# A nanobody against a Pectobacterium tail fiber protein

The surface covered by this nanobody combined several strands, a proline-rich hydrophobic loop and a few acidic side chains. It belonged to a putative tail fiber protein from Pectobacterium parmentieri that contains a gp53-like C-terminal domain.

Target sequence: MYFYWEVLANLGLGEMGDGYYKLSGGLIIQWGYISQPSAGVVEIPFPLPFPNRPLSITATPILLNPAGNDTVSIRSISNTVFTINRMAQGAAAWSAY

Starting nanobody: QVQLQESGGGLVQAGGSLRLSCAASGSIRGIRTYGWYRQAPGKQRELVAAINRNGVPLYANSVKGRFTISRDNAANTVYLQMNSLKPEDTAVYYCNVYVETEEYYYKAYWGQGTQVTVSS

Predicted structure:
Amino acid sequence: MYFYWEVLANLGLGEMGDGYYKLSGGLIIQWGYISQPSAGVVEIPFPLPFPNRPLSITATPILLNPAGNDTVSIRSISNTVFTINRMAQGAAAWSAY
Amino acid sequence: QVQLQESGGGLVQAGGSLRLSCAASGSIRGIRTYGWYRQAPGKQRELVAAINRNGVPLYANSVKGRFTISRDNAANTVYLQMNSLKPEDTAVYYCNVYVETEEYYYKAYWGQGTQVTVSS
């Protein structure tokens, strides 16, 4: 039977960097913030290169007034970087695992 | 502006060693990742090794155990130590750097390439 605090402690024992946890079992969870100065394609390097491609990526624009026609699409994914295409300048939050 | 200066390539016999270097200079707030890529004639560019700002490396399977990537953060420099070289390692090697040029914004920079030739 697994003790809950042993699982939480292992989450803290992995390599911590700019928005990642590396669990002892090999799962890598990453997250970040991107602030692009103009609309278009931007490359977002992972804080920790994945040994395999991430299973899932999400990216959400951070908008004060969401009445605009601002969308974000994931354009490409690799072990070291992903790209988005965004219709406006500004900030977005992203996560990957 | 960021400039990359690659060095260390050349001709070597199979089984030999080379050490590649890539130094970044210019306007640098910080460097998230370094990478080494290579491209052989008629082939697509492939990742050889990458290293994050905490020094955690990733290697292509074809070079594990033979190549070592390292970084010197004070010098904004990345190295690739290549041991036990094989003719299949012959390629132009490119340094790749992701630099934070503004807060939460990154740009990729690429070196011009350095030829590595491994003769049998």
């Amino acid at each position: 039977m697994y003790f809950y605090w042993e699982v939480l402690a292992n989450l803290g024992l992995g390599e911590m960097g700019d928005g990642y946890y590396k669990l002892s079992g090999g799962l890598i969870i990453q997250w970040g913030y991107i602030s692009q100065p103009s609309a278009g394609v931007v490359e977002i390097p992972f804080p920790l290169p994945f040994p395999n491609r991430p299973l899932s990526i999400t990216a959400t624009p951070i908008l004060l007034n969401p009445a605009g026609n601002d969308t974000v699409s994931i354009r490409s994914i690799s072990n070291t970087v992903f790209t988005i295409n965004r219709m406006a300048q500004g900030a977005a939050a992203w996560s990957a695992y | 502006q960021v400039q990359l200066q690659e060095s260390g390539g050349g001709l070597v016999q199979a089984g030999g060693s080379l050490r590649l270097s890539c130094a970044a200079s210019g306007s640098i707030r910080g460097i998230r990742t370094y990478g080494w890529y290579r491209q052989a004639p008629g082939k697509q560019r492939e990742l050889v090794a990458a290293i994050n700002r905490n020094g955690v490396p990733l290697y292509a399977n074809s070079v594990k155990g033979r190549f070592t990537i390292s970084r010197d953060n004070a010098a904004n420099t990345v190295y690739l130590q290549m041991n036990s070289l094989k003719p299949e390692d012959t390629a132009v090697y490119y340094c790749n750097v992701y630099v934070e040029t503004e807060e939460y914004y990154y740009k990729a920079y690429w070196g011009q390439g350095t030829q590595v030739t491994v003769s049998s």

All structures and binding effects here were computed, not measured, and may be mistaken. Numbering runs sequentially along each chain rather than following an antibody scheme.

At the start, the binding loops CDR1 and CDR2 met the target's Asp18, Tyr20 and the stretch from Pro45 to Pro51. CDR3 lay along the target strands carrying Ile34 and Glu43. Each design was made from the current lead, the best so far, beginning with the starting nanobody.

## The strands and the proline-rich loop

Given Y105K and Y106V, the design was expected to fall far short of the current lead in binding. In CDR3, Tyr105 had rested on the target's Gln36, Pro37 and Val42, and Tyr106 on its Ile34 and Pro45. No reliable binding arrangement emerged, perhaps because a flexible lysine and a short valine could not replace the broad rings.

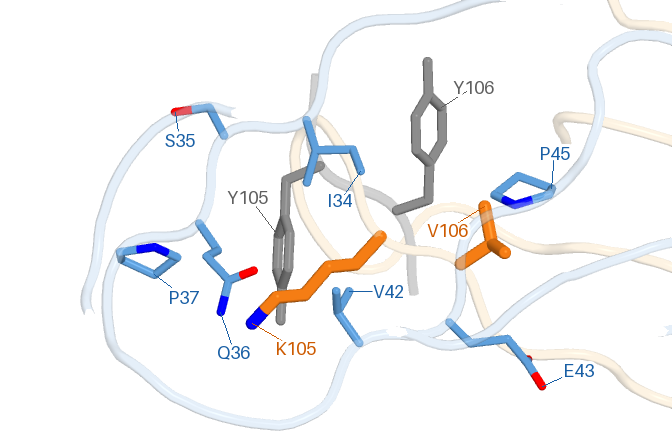
Y105K and Y106V near target Ile34, Pro37, Val42 and Pro45, with old side chains gray, new ones orange and target residues blue. Here and below, any dashes link polar atoms that lie close in one sampled model; only those that persist from model to model count as bonds in the text.

Once N52I and Y98R were introduced, the nanobody became a much weaker predicted binder, with no dependable placement. Its Asn52 had hydrogen-bonded to target Tyr20 and the Pro47 backbone while touching Leu48. Its Tyr98 had hydrogen-bonded to target Glu43 and lain against Pro45 and Val81. Arginine might seem a natural partner for glutamate, but it did not rescue this pair.

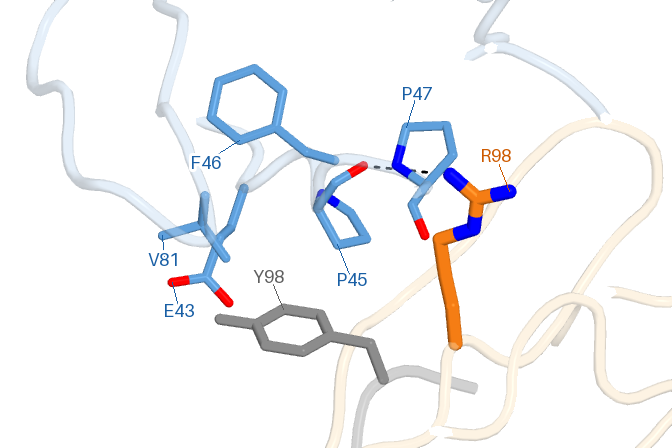
Y98R beside target Glu43, Pro45 and Val81.

With R32Y and N52I swapped in, the binder ended up far weaker in the prediction, its position uncertain. In CDR1, Arg32 had formed a salt bridge with target Asp18, hydrogen-bonded to the Pro45 backbone and leaned on Pro45 and Pro47. Tyrosine lacks that charge, and isoleucine's side chain cannot make asparagine's hydrogen bonds, so either loss could have mattered.

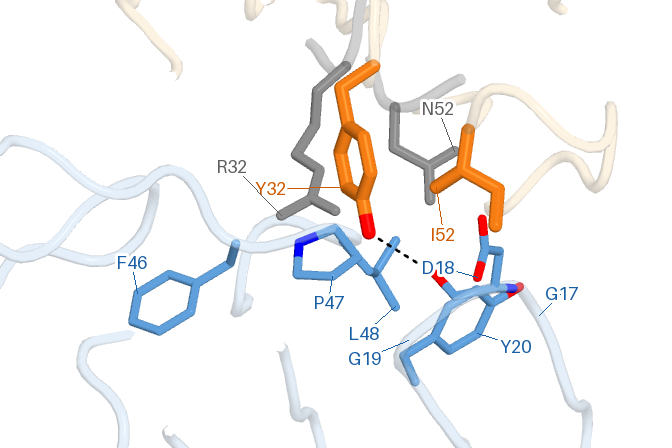
N52I and R32Y among target Asp18, Tyr20, Pro47 and Leu48.

The R32D, E102Q mutant was predicted to bind far less avidly than the current lead, and no convincing complex formed. The binder's Glu102 had only grazed target Pro37. The likelier cause was aspartate at position 32, which would bring a like charge toward target Asp18.

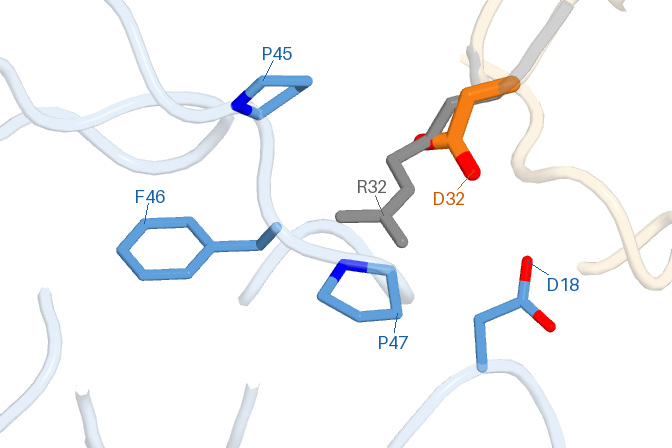
R32D laid onto the earlier design's pose, near target Asp18, Pro45 and Pro47.

As for N52I with Y105I, the binder ended up with much worse predicted binding and no clear pose. Isoleucine offered neither the amide that had bonded to target Tyr20 and Pro47 nor the ring that had covered target Pro37 and Val42. Hydrophobicity alone seemed insufficient.

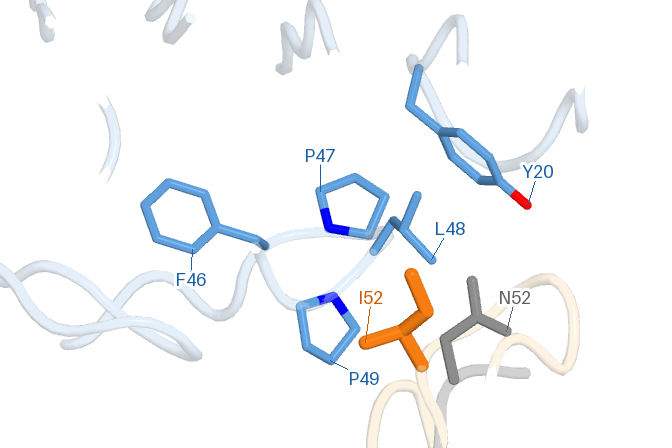
N52I overlaid on the earlier pose, beside target Tyr20, Pro47 and Leu48.

Against the target, the R32Y, Y98K form was computed to perform far worse than the current lead, and could not be placed reliably. It gave up the side chains that had paired with target Asp18 and Glu43, both of which had also covered Pro45. The starting nanobody remained the lead.

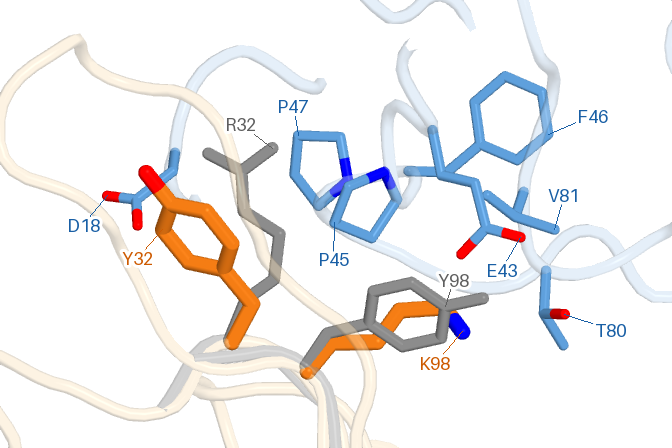
R32Y and Y98K on the earlier pose, near target Asp18, Glu43 and Pro45.

## Around target Asp18 and Pro49

Given R32H and L58F, the design was expected to surpass the current lead in binding, and both swaps were carried forward. His32 kept contact with target Pro45 but lost arginine's salt bridge and hydrogen bond. Phe58 touched target Pro49, where leucine had also reached Phe50 and Pro51. Some packing elsewhere disappeared, while the binder's Arg53 and Asn54 gained hydrogen bonds to the target's Asp18 backbone. Those bonds may have compensated, but neither swap could be credited alone.

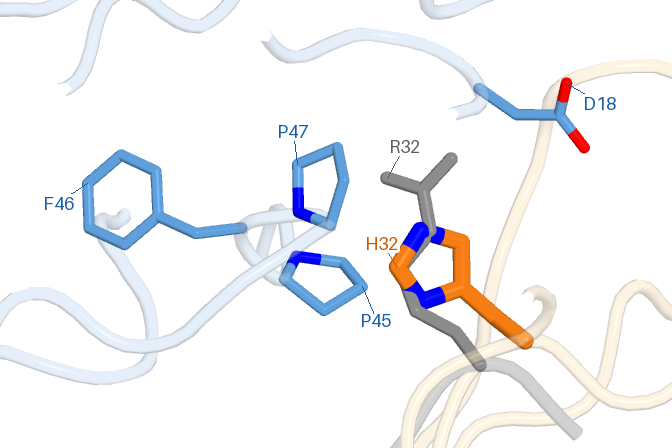
R32H beside target Asp18, Pro45 and Pro47.

Once T33I and N54Y were introduced, the nanobody became a tighter predicted binder and the current lead. Its Thr33 had by then only brushed target Phe46, whereas Ile33 sat against Pro49. Its Asn54 had contacted target Gly17 and Asp18; Tyr54 still hydrogen-bonded to Asp18, though no longer to its backbone, and lay against Tyr20.

The binder's His32 also gained a hydrogen bond to the target's Pro45 backbone and contact with Pro47, while its Arg53 let go of Asp18. Fuller nonpolar coverage plausibly explained the pair's benefit.

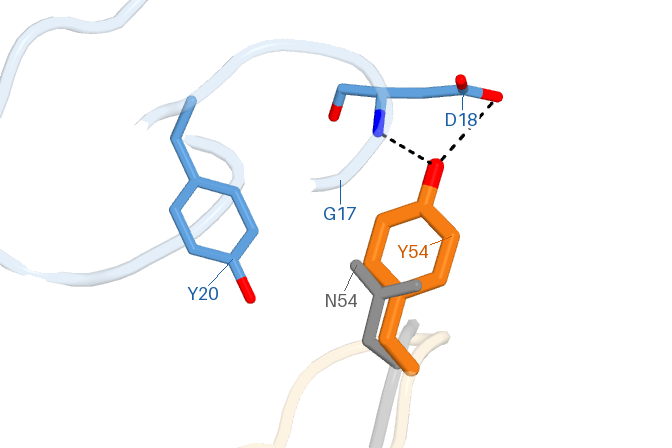
N54Y with target Gly17, Asp18 and Tyr20.

## CDR3 along the target strands

With R29S and Y98K swapped in, the binder ended up much weaker in the prediction and had no settled position. Its Arg29 had made no lasting target contact, so suspicion fell on losing Tyr98, which had hydrogen-bonded to target Glu43 and covered Pro45.

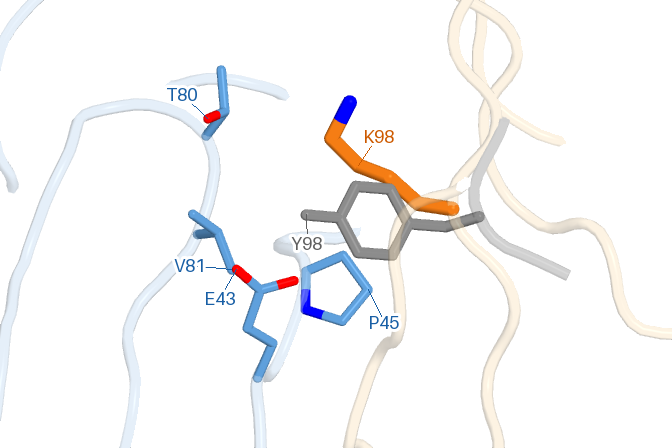
Y98K superimposed on the earlier pose, near target Glu43, Pro45 and Val81.

The Y98R, Y106D mutant was expected to bind far less avidly than the current lead, and gave no trustworthy complex. Both tyrosines had touched target Pro45, with Tyr106 also covering Ile34. Charged groups are costly to strip of water and probably suited this nonpolar patch poorly.

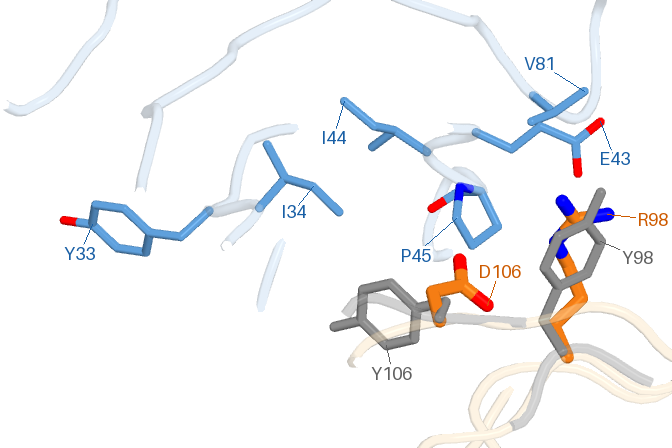
Y106D and Y98R on the earlier pose, beside target Ile34, Glu43 and Pro45.

As for I33S with Y105E, predicted binding ended up far worse, with the pose unresolved. Serine offered less surface than Ile33 had to target Pro49, and glutamate put a charge where Tyr105 had spanned target Ser35, Gln36, Pro37 and Val42. Lost packing at either site could have been responsible.

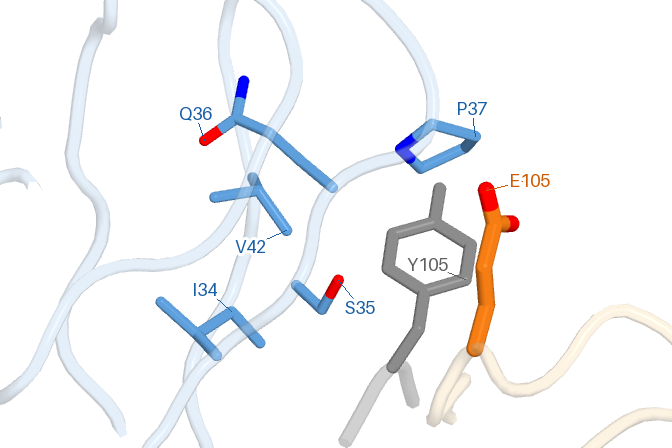
Y105E laid onto the earlier pose, near target Ser35, Gln36, Pro37 and Val42.

## CDR2 and its surroundings

Against the target, the H32V, Y54Q form was modelled as performing worse than the current lead. Val32 only skimmed target Pro45, losing histidine's hydrogen bond and its contact with Pro47. Gln54 touched target Gly17 and Asp18 and bonded to the latter's backbone, but lacked tyrosine's packing against Tyr20. The new contacts apparently did not repay the losses.

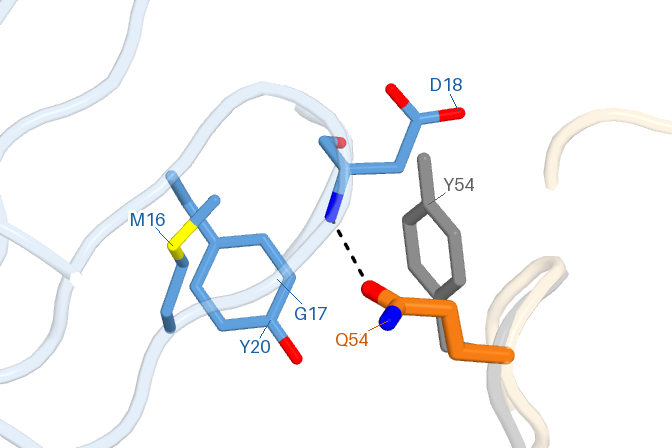
Y54Q beside target Gly17, Asp18 and Tyr20.

Given I33K and V56W, the design was expected to fall far below the current lead in binding, and no credible arrangement appeared. Lysine introduced a charge where Ile33 had met target Pro49. The binder's Val56 had lightly touched target Glu15, Tyr20 and Leu48, but light contact need not mean room for tryptophan.

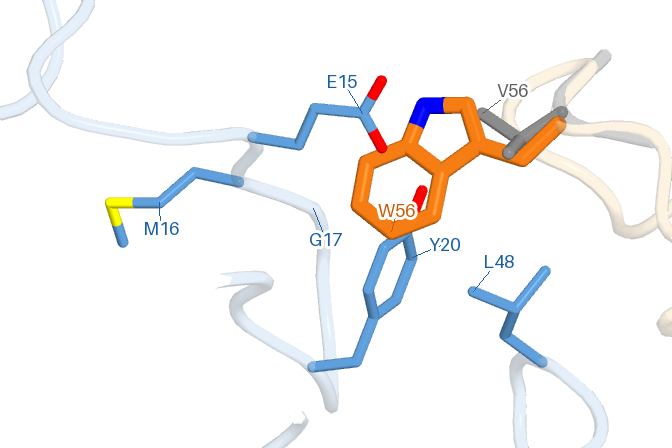
V56W overlaid on the earlier pose, among target Glu15, Tyr20 and Leu48.

Once Y54G and Y98L were introduced, the nanobody became a far weaker predicted binder that could not be positioned with confidence. The swaps removed tyrosines that had hydrogen-bonded to target Asp18 and Glu43 while resting on Tyr20 and Pro45. Neither replacement had a side chain able to do both jobs.

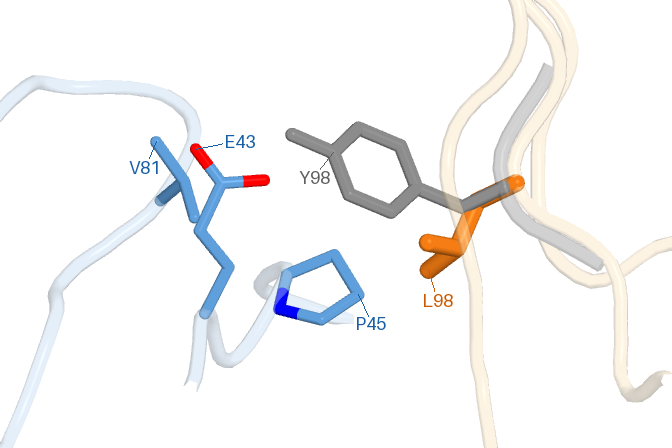
Y98L on the earlier pose, beside target Glu43, Pro45 and Val81.

With I33V and N52V swapped in, computed binding ended up much weaker, without a dependable pose. Ile33, which had touched target Pro49, lost just one carbon, whereas Asn52 lost the amide bonded to the target's Pro47 backbone. The latter seemed the likelier cause, consistent with the designs containing N52I.

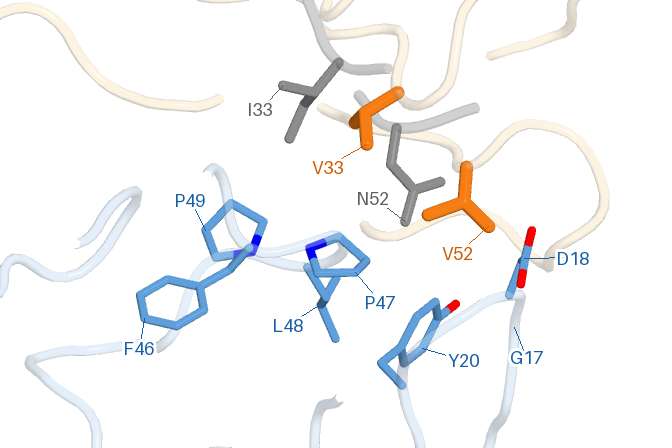
N52V and I33V near target Tyr20, Pro47 and Pro49.

## The strand edge at target Ser35

The F58L, Y104W mutant was predicted to bind far less avidly than the current lead. Leu58 kept target Pro49 and Pro51 and regained Phe50. Trp104 retained tyrosine's contacts with target Tyr33 and Ile34 and its backbone-to-backbone hydrogen bond with Ser35, adding packing against Ser35 and Ala91. Although the binder's Tyr105 slipped off target Ser35 and Gln36, the contacts did not explain so large a drop.

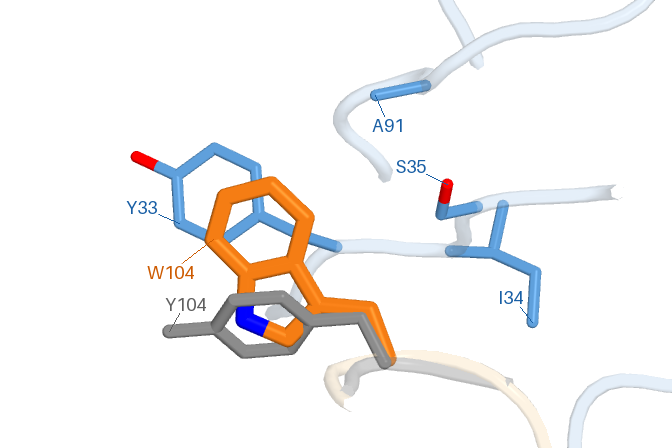
Y104W with target Tyr33, Ile34, Ser35 and Ala91.

As for E103L with Y104M, the binder ended up with worse predicted binding. Position 103 made only glancing contact before and after. Met104 kept the backbone bond to target Ser35 and contact with Tyr33, but traded Ile34 for Met16. The binder's Tyr105 lost target Ser35, Gln36 and Val42, and its Glu100 came near the like-charged target Glu15. Both looser packing and repulsion may have contributed.

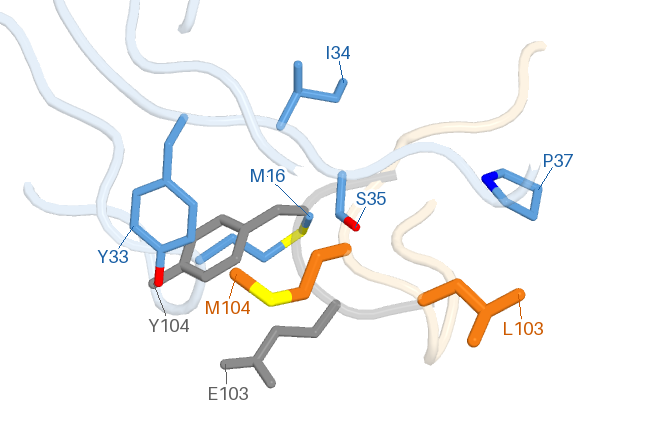
Y104M and E103L near target Met16, Tyr33, Ile34, Ser35 and Pro37.

## The whole interface

The best design carried R32H, T33I, N54Y and L58F. It was predicted to bind far better than the starting nanobody, with moderate confidence in the modelled interface.

Final sequence: QVQLQESGGGLVQAGGSLRLSCAASGSIRGIHIYGWYRQAPGKQRELVAAINRYGVPFYANSVKGRFTISRDNAANTVYLQMNSLKPEDTAVYYCNVYVETEEYYYKAYWGQGTQVTVSS

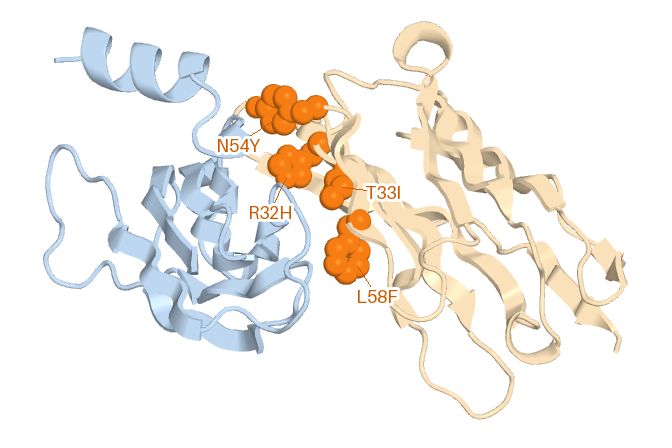
The whole final complex, target pale blue and binder pale orange, with the side chains changed by R32H, T33I, N54Y and L58F as orange spheres.

Because swaps came in pairs, preferences at single positions remained inferences. Along the target's Pro45 to Pro51 stretch, the predictions favored nonpolar Ile33 and Phe58 on the binder, with His32 and Asn52 supplying hydrogen bonds to the target backbone. They favored tyrosines at binder positions 54 and 98, each bonding to an acidic residue while packing beside it, and at 104, 105 and 106, covering the strands and pairing with the backbone of target Ser35.

The predictions argued against aliphatic replacements for Asn52, an acid at 32, charges at 33, 98, 105 or 106, and tryptophan at 56 or 104. Despite the target's acidic residues, they favored neutral rings and well-placed hydrogen bonds over added positive charge.